The starting design was a helical minibinder of 66 residues, modelled against a DUF3152 domain-containing protein from Streptomyces. The target sequence shown may be a single domain of that protein.

Target sequence: MAGGPTDFRVRLATPATVDKFCAEGGLDTGGKVNCSVNHNVMINLRRWVQAPEFYPKDVVGYRSLIINHEVGHFLGHGHVTCPGEGQPAPAMMQQIKGLLGCVPNVRPYDNDGRLLTGPSVP

Starting binder sequence: MSEVAAMHIQIPKHIAKNKKLSKKIRKAAKRYVKKLKKAAKKGKSDDTVMELMLEMLSELMALKNQ

In silico complex, binder last:
Amino acid sequence: MAGGPTDFRVRLATPATVDKFCAEGGLDTGGKVNCSVNHNVMINLRRWVQAPEFYPKDVVGYRSLIINHEVGHFLGHGHVTCPGEGQPAPAMMQQIKGLLGCVPNVRPYDNDGRLLTGPSVP
Amino acid sequence: MSEVAAMHIQIPKHIAKNKKLSKKIRKAAKRYVKKLKKAAKKGKSDDTVMELMLEMLSELMALKNQ
Repeated sequence: MAGGPTDFRVRLATPATVDKFCAEGGLDTGGKVNCSVNHNVMINLRRWVQAPEFYPKDVVGYRSLIINHEVGHFLGHGHVTCPGEGQPAPAMMQQIKGLLGCVPNVRPYDNDGRLLTGPSVP
Repeated sequence: MSEVAAMHIQIPKHIAKNKKLSKKIRKAAKRYVKKLKKAAKKGKSDDTVMELMLEMLSELMALKNQ
């Protein structure tokens, strides 16, 4: 029943709505993070309006990271962690939880078209 | 073309070439490559580019679950 009221969606929602929806899928978003549960991508309005305090004040750049991260989920990529001190943080890294020595980065691919990635995390 | 638009055009280009994805998904991705290039040529805002990317993600997710 693709295309109906219960079909797959990308939505901007308030932090409270994101937390409520994602908790129904078993996720604790704490009012701070986006979530992707099954076939729904819930984008936290707080994150869309402002980057977290430790991230560069570049709202457009941070929005790019949000989108690129969720596209990564669509493609079947799991979360990764920082591949090394000073390296660009991969788009599939949950950068909002901290950069772990990586530098902020919103790009999913390097200049050669290779996916920027790192060690898998559960 | 802005760096934002250039970066975002890469995404549907990669999707369009990924033969592990269905033809419907690859064709939809090609449509968004055209829309994003057109928006970039017209000097559309970064907000417009982001809305196109959200629209694309929503359409691709719907197609994937058919």

The binder's first helix lay against target V60, S64 and V71 and the loop from V106 to Y109. Its third helix ran along the target helix bearing R63, I67 and F74, while the second helix added a contact from binder I25 to target F74. All structures and effects on binding described here were computed from models, and none was measured. Each variant was compared with the current lead, at first the starting design, and every edit refers to a binder residue.

S58A removed the hydroxyl from a third-helix serine that rested on target V10. The edit was predicted to be harmless, with no real gain either. Alanine only grazed target F8 and V10, suggesting that the serine's contact was worth little. The lead was unchanged.

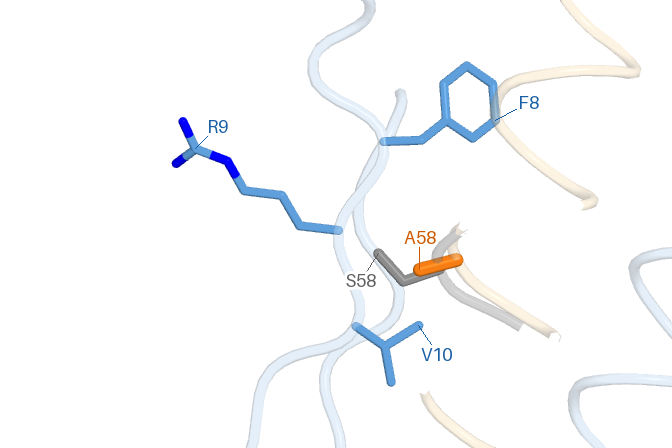
S58A beside target F8, R9 and V10, with the old side chain in gray, the new one in orange and target residues in blue. Only one of the repeated predictions is pictured each time, with dashes for its possible hydrogen bonds; only those that persist from model to model count as bonds in the text.

In the first helix, H14L replaced a histidine lying against target Y109. The calculation was indifferent, and histidine stayed. Leucine leaned on the same tyrosine, so a nonpolar side chain could apparently make this contact about as well as the imidazole ring.

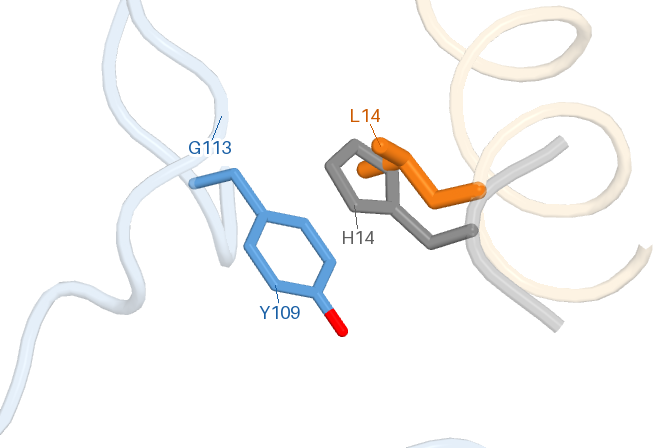
H14L with target Y109 and G113.

M61G stripped away a third-helix side chain that touched target V41. It was predicted to be harmless, though it did not displace the lead. Glycine made only glancing contact with target F8 and F74, and binder N65 lost its contact with target F8. Since glycine also tends to destabilize helices, the methionine had probably been contributing little.

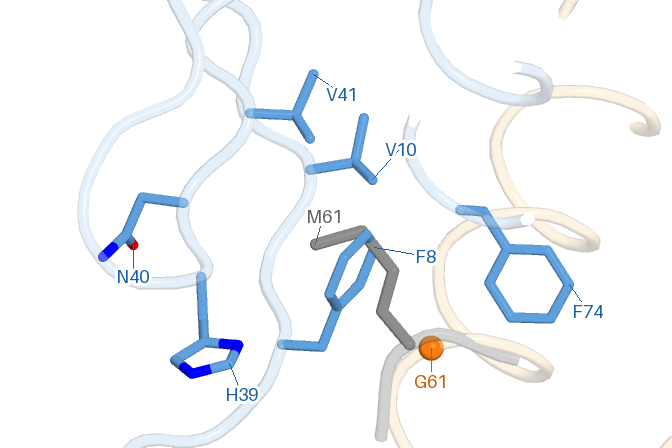
M61G near target F8, V10, H39, V41 and F74.

M53I+L54R altered two third-helix neighbors that both contacted target I67, with the leucine also reaching target W48. The pair was disfavored by the calculation and dropped. No reliable pose emerged, so the new contacts could not be read. Placing a charged arginine against nonpolar residues is a plausible cause, but isoleucine's branching near the backbone may also have been a poor fit.

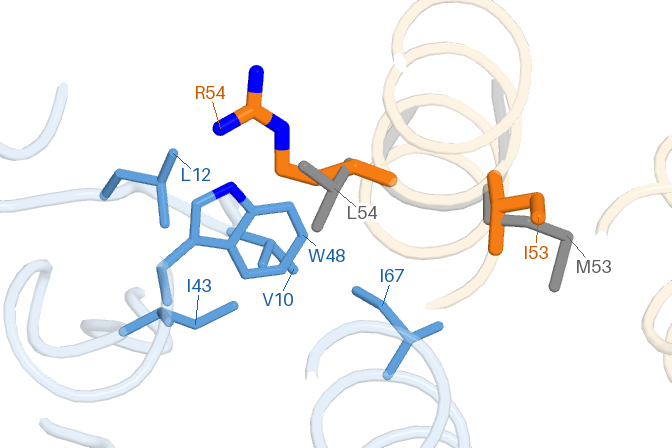
M53I+L54R with target V10, L12, I43, W48 and I67.

L21I changed a binder loop residue that just brushed target L75. The predicted effect was neutral, and leucine was retained. Isoleucine remained equally peripheral, as might be expected of a conservative swap at the rim. A new contact between binder M61 and target F74 brought no evident benefit.

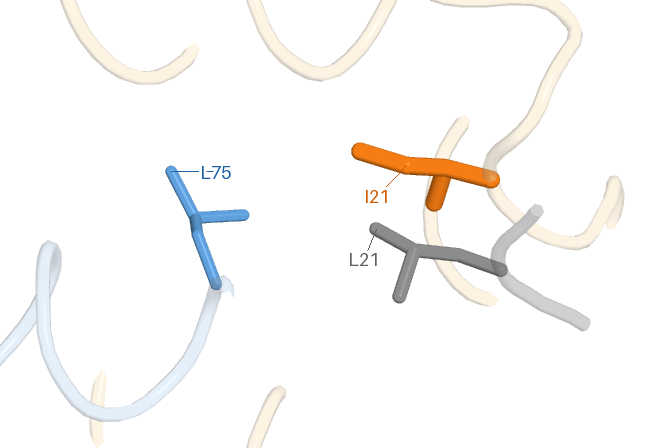
L21I beside target L75.

H8F+M61Q combined edits to the first-helix histidine on target S64 and the third-helix methionine on target V41. This variant was strongly favored by the calculation and became the current lead. The new phenylalanine kept target S64 and reached target I67, while the glutamine lay against target F8 and F74. Elsewhere, binder V4 let go of target V60, and binder M50 of target W48 and S64. A nonpolar ring is a natural partner for isoleucine, and glutamine can rest on aromatic rings while leaving its amide exposed. Either could explain the gain, as neither edit was tried alone.

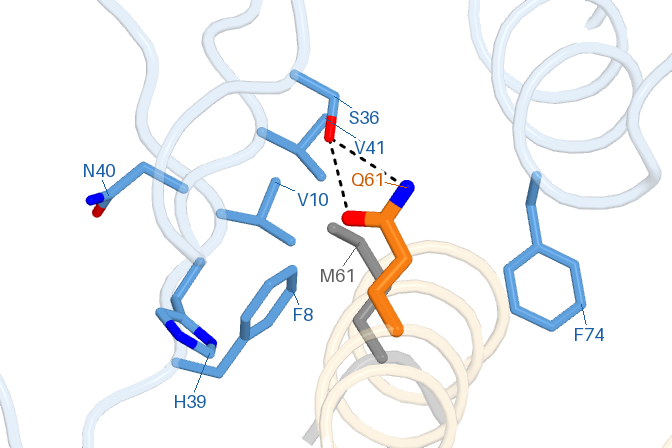
M61Q with target F8, H39, V41 and F74 among its neighbors.

M7Q put an amide in place of the first-helix methionine nestled against target V106 and R107. The edit was predicted to be very harmful and was discarded. Glutamine made only faint contact with those residues and target S64. The two side chains are similar in length, so the loss probably reflects chemistry: methionine can settle on valine and the hydrocarbon stem of arginine, where an amide would give up water for little return.

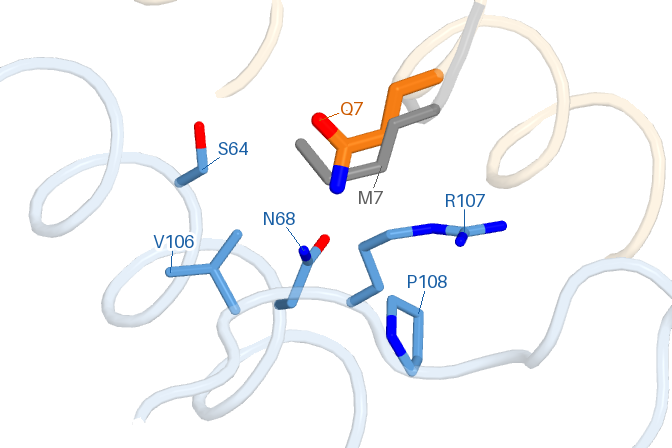
M7Q with target S64, N68, V106, R107 and P108.

A62G removed a third-helix methyl group that scarcely reached target F8. The calculation registered no real difference, leaving the lead as it was. Glycine had no stable contact with the target, consistent with a position at the margin of the interface.

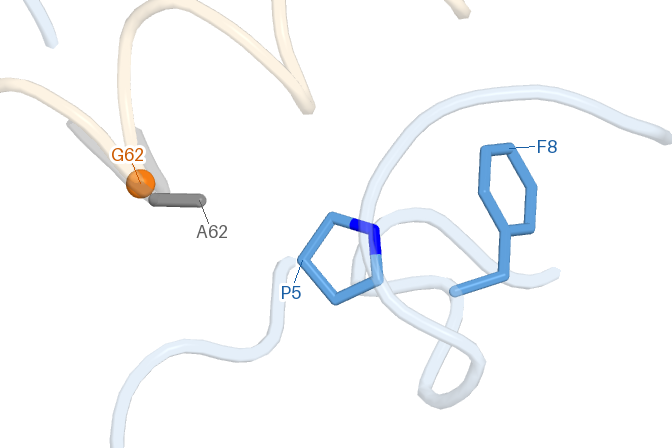
A62G near target P5 and F8.

L54A+K64Q shortened the leucine on target W48 and I67 and replaced a lysine that both lay on target F74 and hydrogen-bonded to its backbone. Together they were predicted to be harmful, and neither was kept. Alanine touched target V10 instead of the leucine's partners, and glutamine stayed on target F74 without the hydrogen bond. Binder N65 also lost a hydrogen bond to target H39. Poorer nonpolar packing, the missing polar contacts or both could have been responsible.

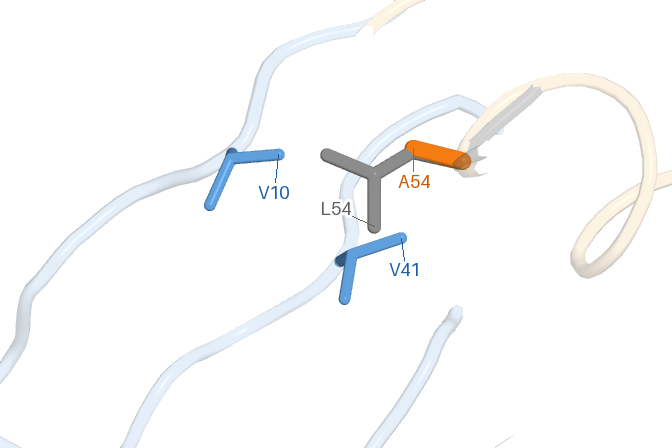
L54A with target V10 and V41, the earlier binder overlaid on the new pose.

Q61F introduced an aromatic ring where the lead's glutamine met target F8 and F74. The calculation disfavored it, so glutamine stayed. Phenylalanine kept both contacts and added target V41, while binder M50 regained target W48 and binder N65 touched target F8. However, binder L57 came off target F74, and N65 lost its hydrogen bond to target H39. The rigid ring may have crowded its neighbors, a reminder that added contacts need not improve a design.

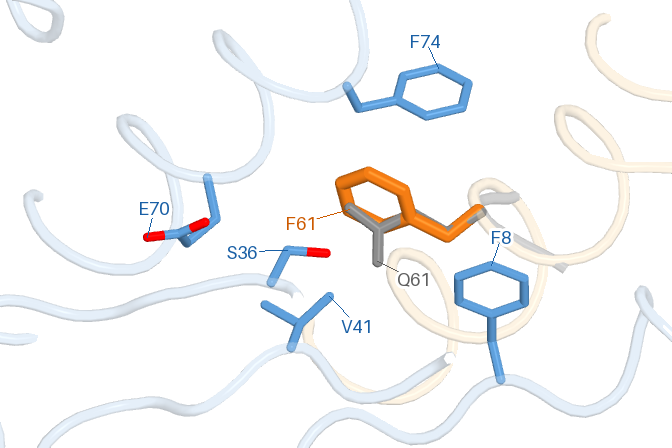
Q61F with target F8, S36, V41, E70 and F74.

L57N+N65H changed the third-helix leucine spanning target E70, V71 and F74, along with the asparagine hydrogen-bonded to target H39. The variant was heavily disfavored by the calculation and set aside. The new asparagine held only target V71, the histidine found no lasting partner, and a fresh contact from binder I15 to target L75 did not compensate. A short polar group probably covered this largely nonpolar patch poorly, although this variant alone could not separate the edits.

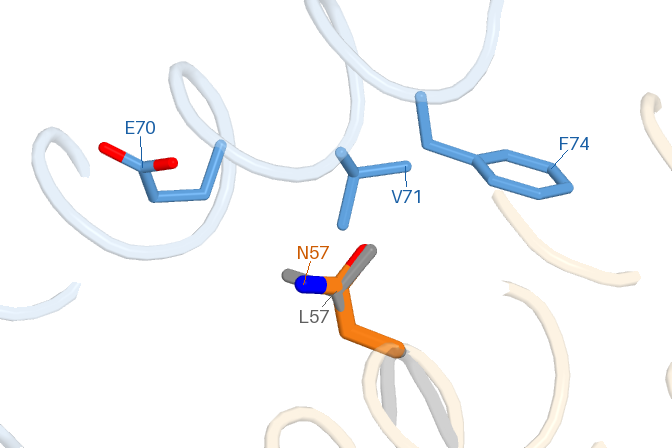
L57N with target E70, V71 and F74, the earlier binder overlaid on the new pose.

E3D+N65H shortened the first-helix glutamate that formed a salt bridge with target R107 and again replaced the asparagine bonded to target H39. This combination was predicted to be harmless, and the lead stood. Aspartate hardly reached the arginine, the new histidine rested on target F8 and H39, and binder H14 gained a hydrogen bond to the backbone of target G113. Neither original polar contact seemed essential, which pointed to L57N as the likelier source of the preceding loss.

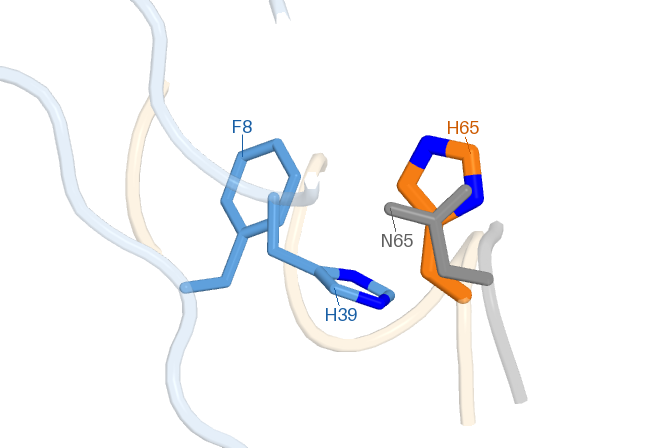
N65H beside target F8 and H39.

L54A+L57H replaced two third-helix leucines, one on target W48 and I67, the other on target E70, V71 and F74. The pair was predicted to be severely harmful and was not carried forward. The model gave no trustworthy pose from which to read contacts. Shrinking one leucine and making the other polar probably removed much of the helix's nonpolar footing, in line with the earlier variants at these positions.

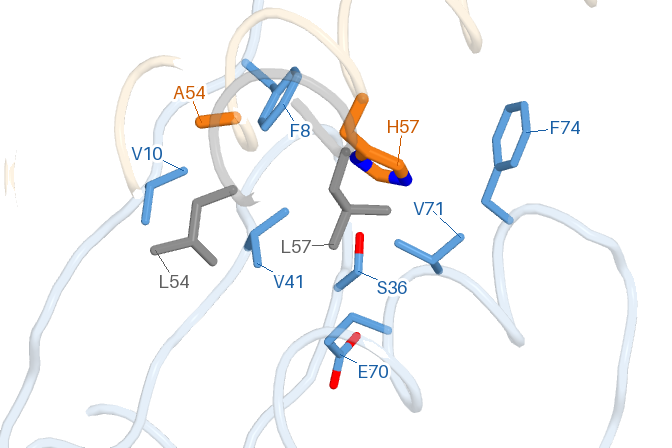
L54A+L57H with target V10, V41, E70, V71 and F74 among the surrounding residues.

M50Q exchanged the third-helix methionine on target V60, R63 and I67 for glutamine. The calculation favored the edit, making this the current lead. Glutamine kept the contact with target I67 and formed hydrogen bonds to target S64 and the backbone of target V60. The same substitution had been predicted to be very harmful at binder position 7. The likely difference was that here the amide found polar partners to repay its loss of water.

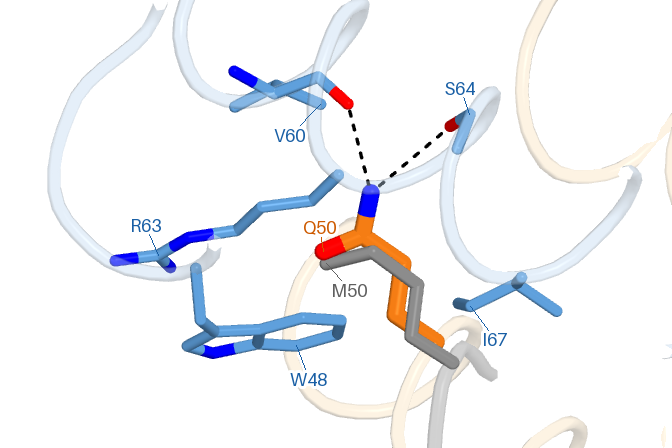
M50Q with target W48, V60, R63, S64 and I67.

H14R+S58A replaced the histidine on target Y109 and the serine that, in the current lead, hydrogen-bonded to the backbone of target F8. The pair was predicted to be helpful, and both edits entered the lead. Arginine kept target Y109, lay against target G113 and hydrogen-bonded to that glycine's backbone, while alanine had no persistent contact. S58A alone had been neutral, making arginine the likelier contributor, although that comparison used the starting design. Its long side chain and polar tip may have offered what leucine at this position could not.

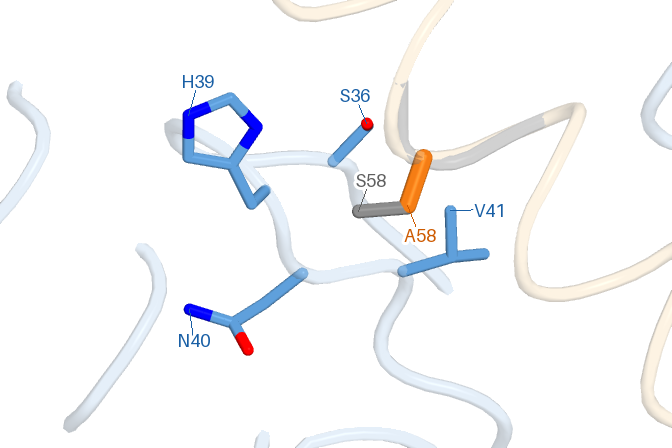
S58A with target S36, H39, N40 and V41, the earlier binder overlaid on the new pose.

I11V+T48V trimmed a first-helix isoleucine touching target V71, P108 and Y109 and changed a third-helix threonine with no regular target contact. The calculation neither favored nor disfavored the pair, so the lead was kept. Valine at position 11 retained only target V71, and position 48 remained out of contact. The contacts do not explain why losing the target loop cost so little.

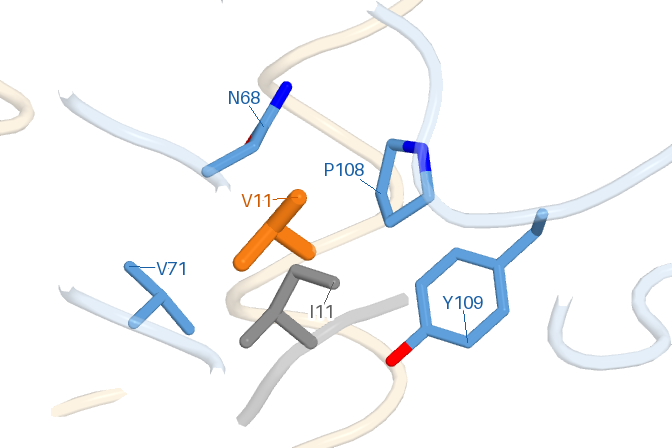
I11V with target N68, V71, P108 and Y109.

K27R swapped a second-helix lysine that made no sustained contact with the target. It was predicted to be harmless but no improvement, and was not adopted. Arginine likewise stayed clear of the target and preserved the charge. Binder L57 lost a contact with target V41, at no apparent cost.

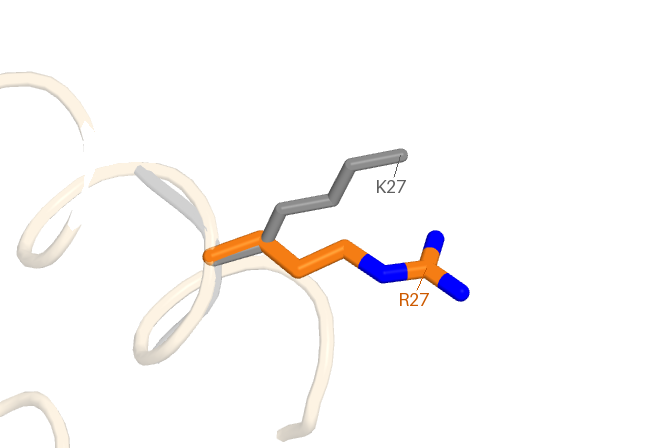
K27R, with the earlier binder overlaid on the new pose and no target residue near enough to be drawn.

The best design overall carried H8F+H14R+M50Q+S58A+M61Q. It was strongly favored over the starting design by the calculation, and its interface was predicted with confidence.

Final binder sequence: MSEVAAMFIQIPKRIAKNKKLSKKIRKAAKRYVKKLKKAAKKGKSDDTVQELMLEMLAELQALKNQ

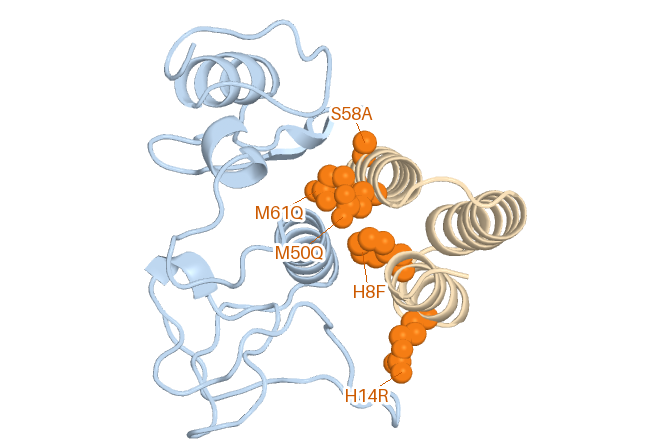
The whole final complex, with the target in pale blue, the binder in pale orange and side chains that differ from the start as orange spheres.

For this target, the predictions favored a nonpolar core with polar groups placed where they had partners. Binder M7 against target V106 and R107 had the most direct support. Binder L54 on target W48 and I67, and L57 on target V71 and F74, also appeared to need substantial nonpolar side chains, though they were only edited in pairs. Binder F8 and M53 added cover over target I67, while I25, L60 and K64 gathered around target F74.

Around that core, the calculation favored glutamine at binder position 50, bonding to target S64 and the V60 backbone, and probably arginine at 14, reaching the target G113 backbone. At binder position 61 it preferred glutamine to a bulky phenylalanine. The edits tried at binder positions 21, 27 and 62 made little difference. Above all, the predictions argued against an amide in place of binder M7 and against small, polar or charged replacements for binder L54 and L57.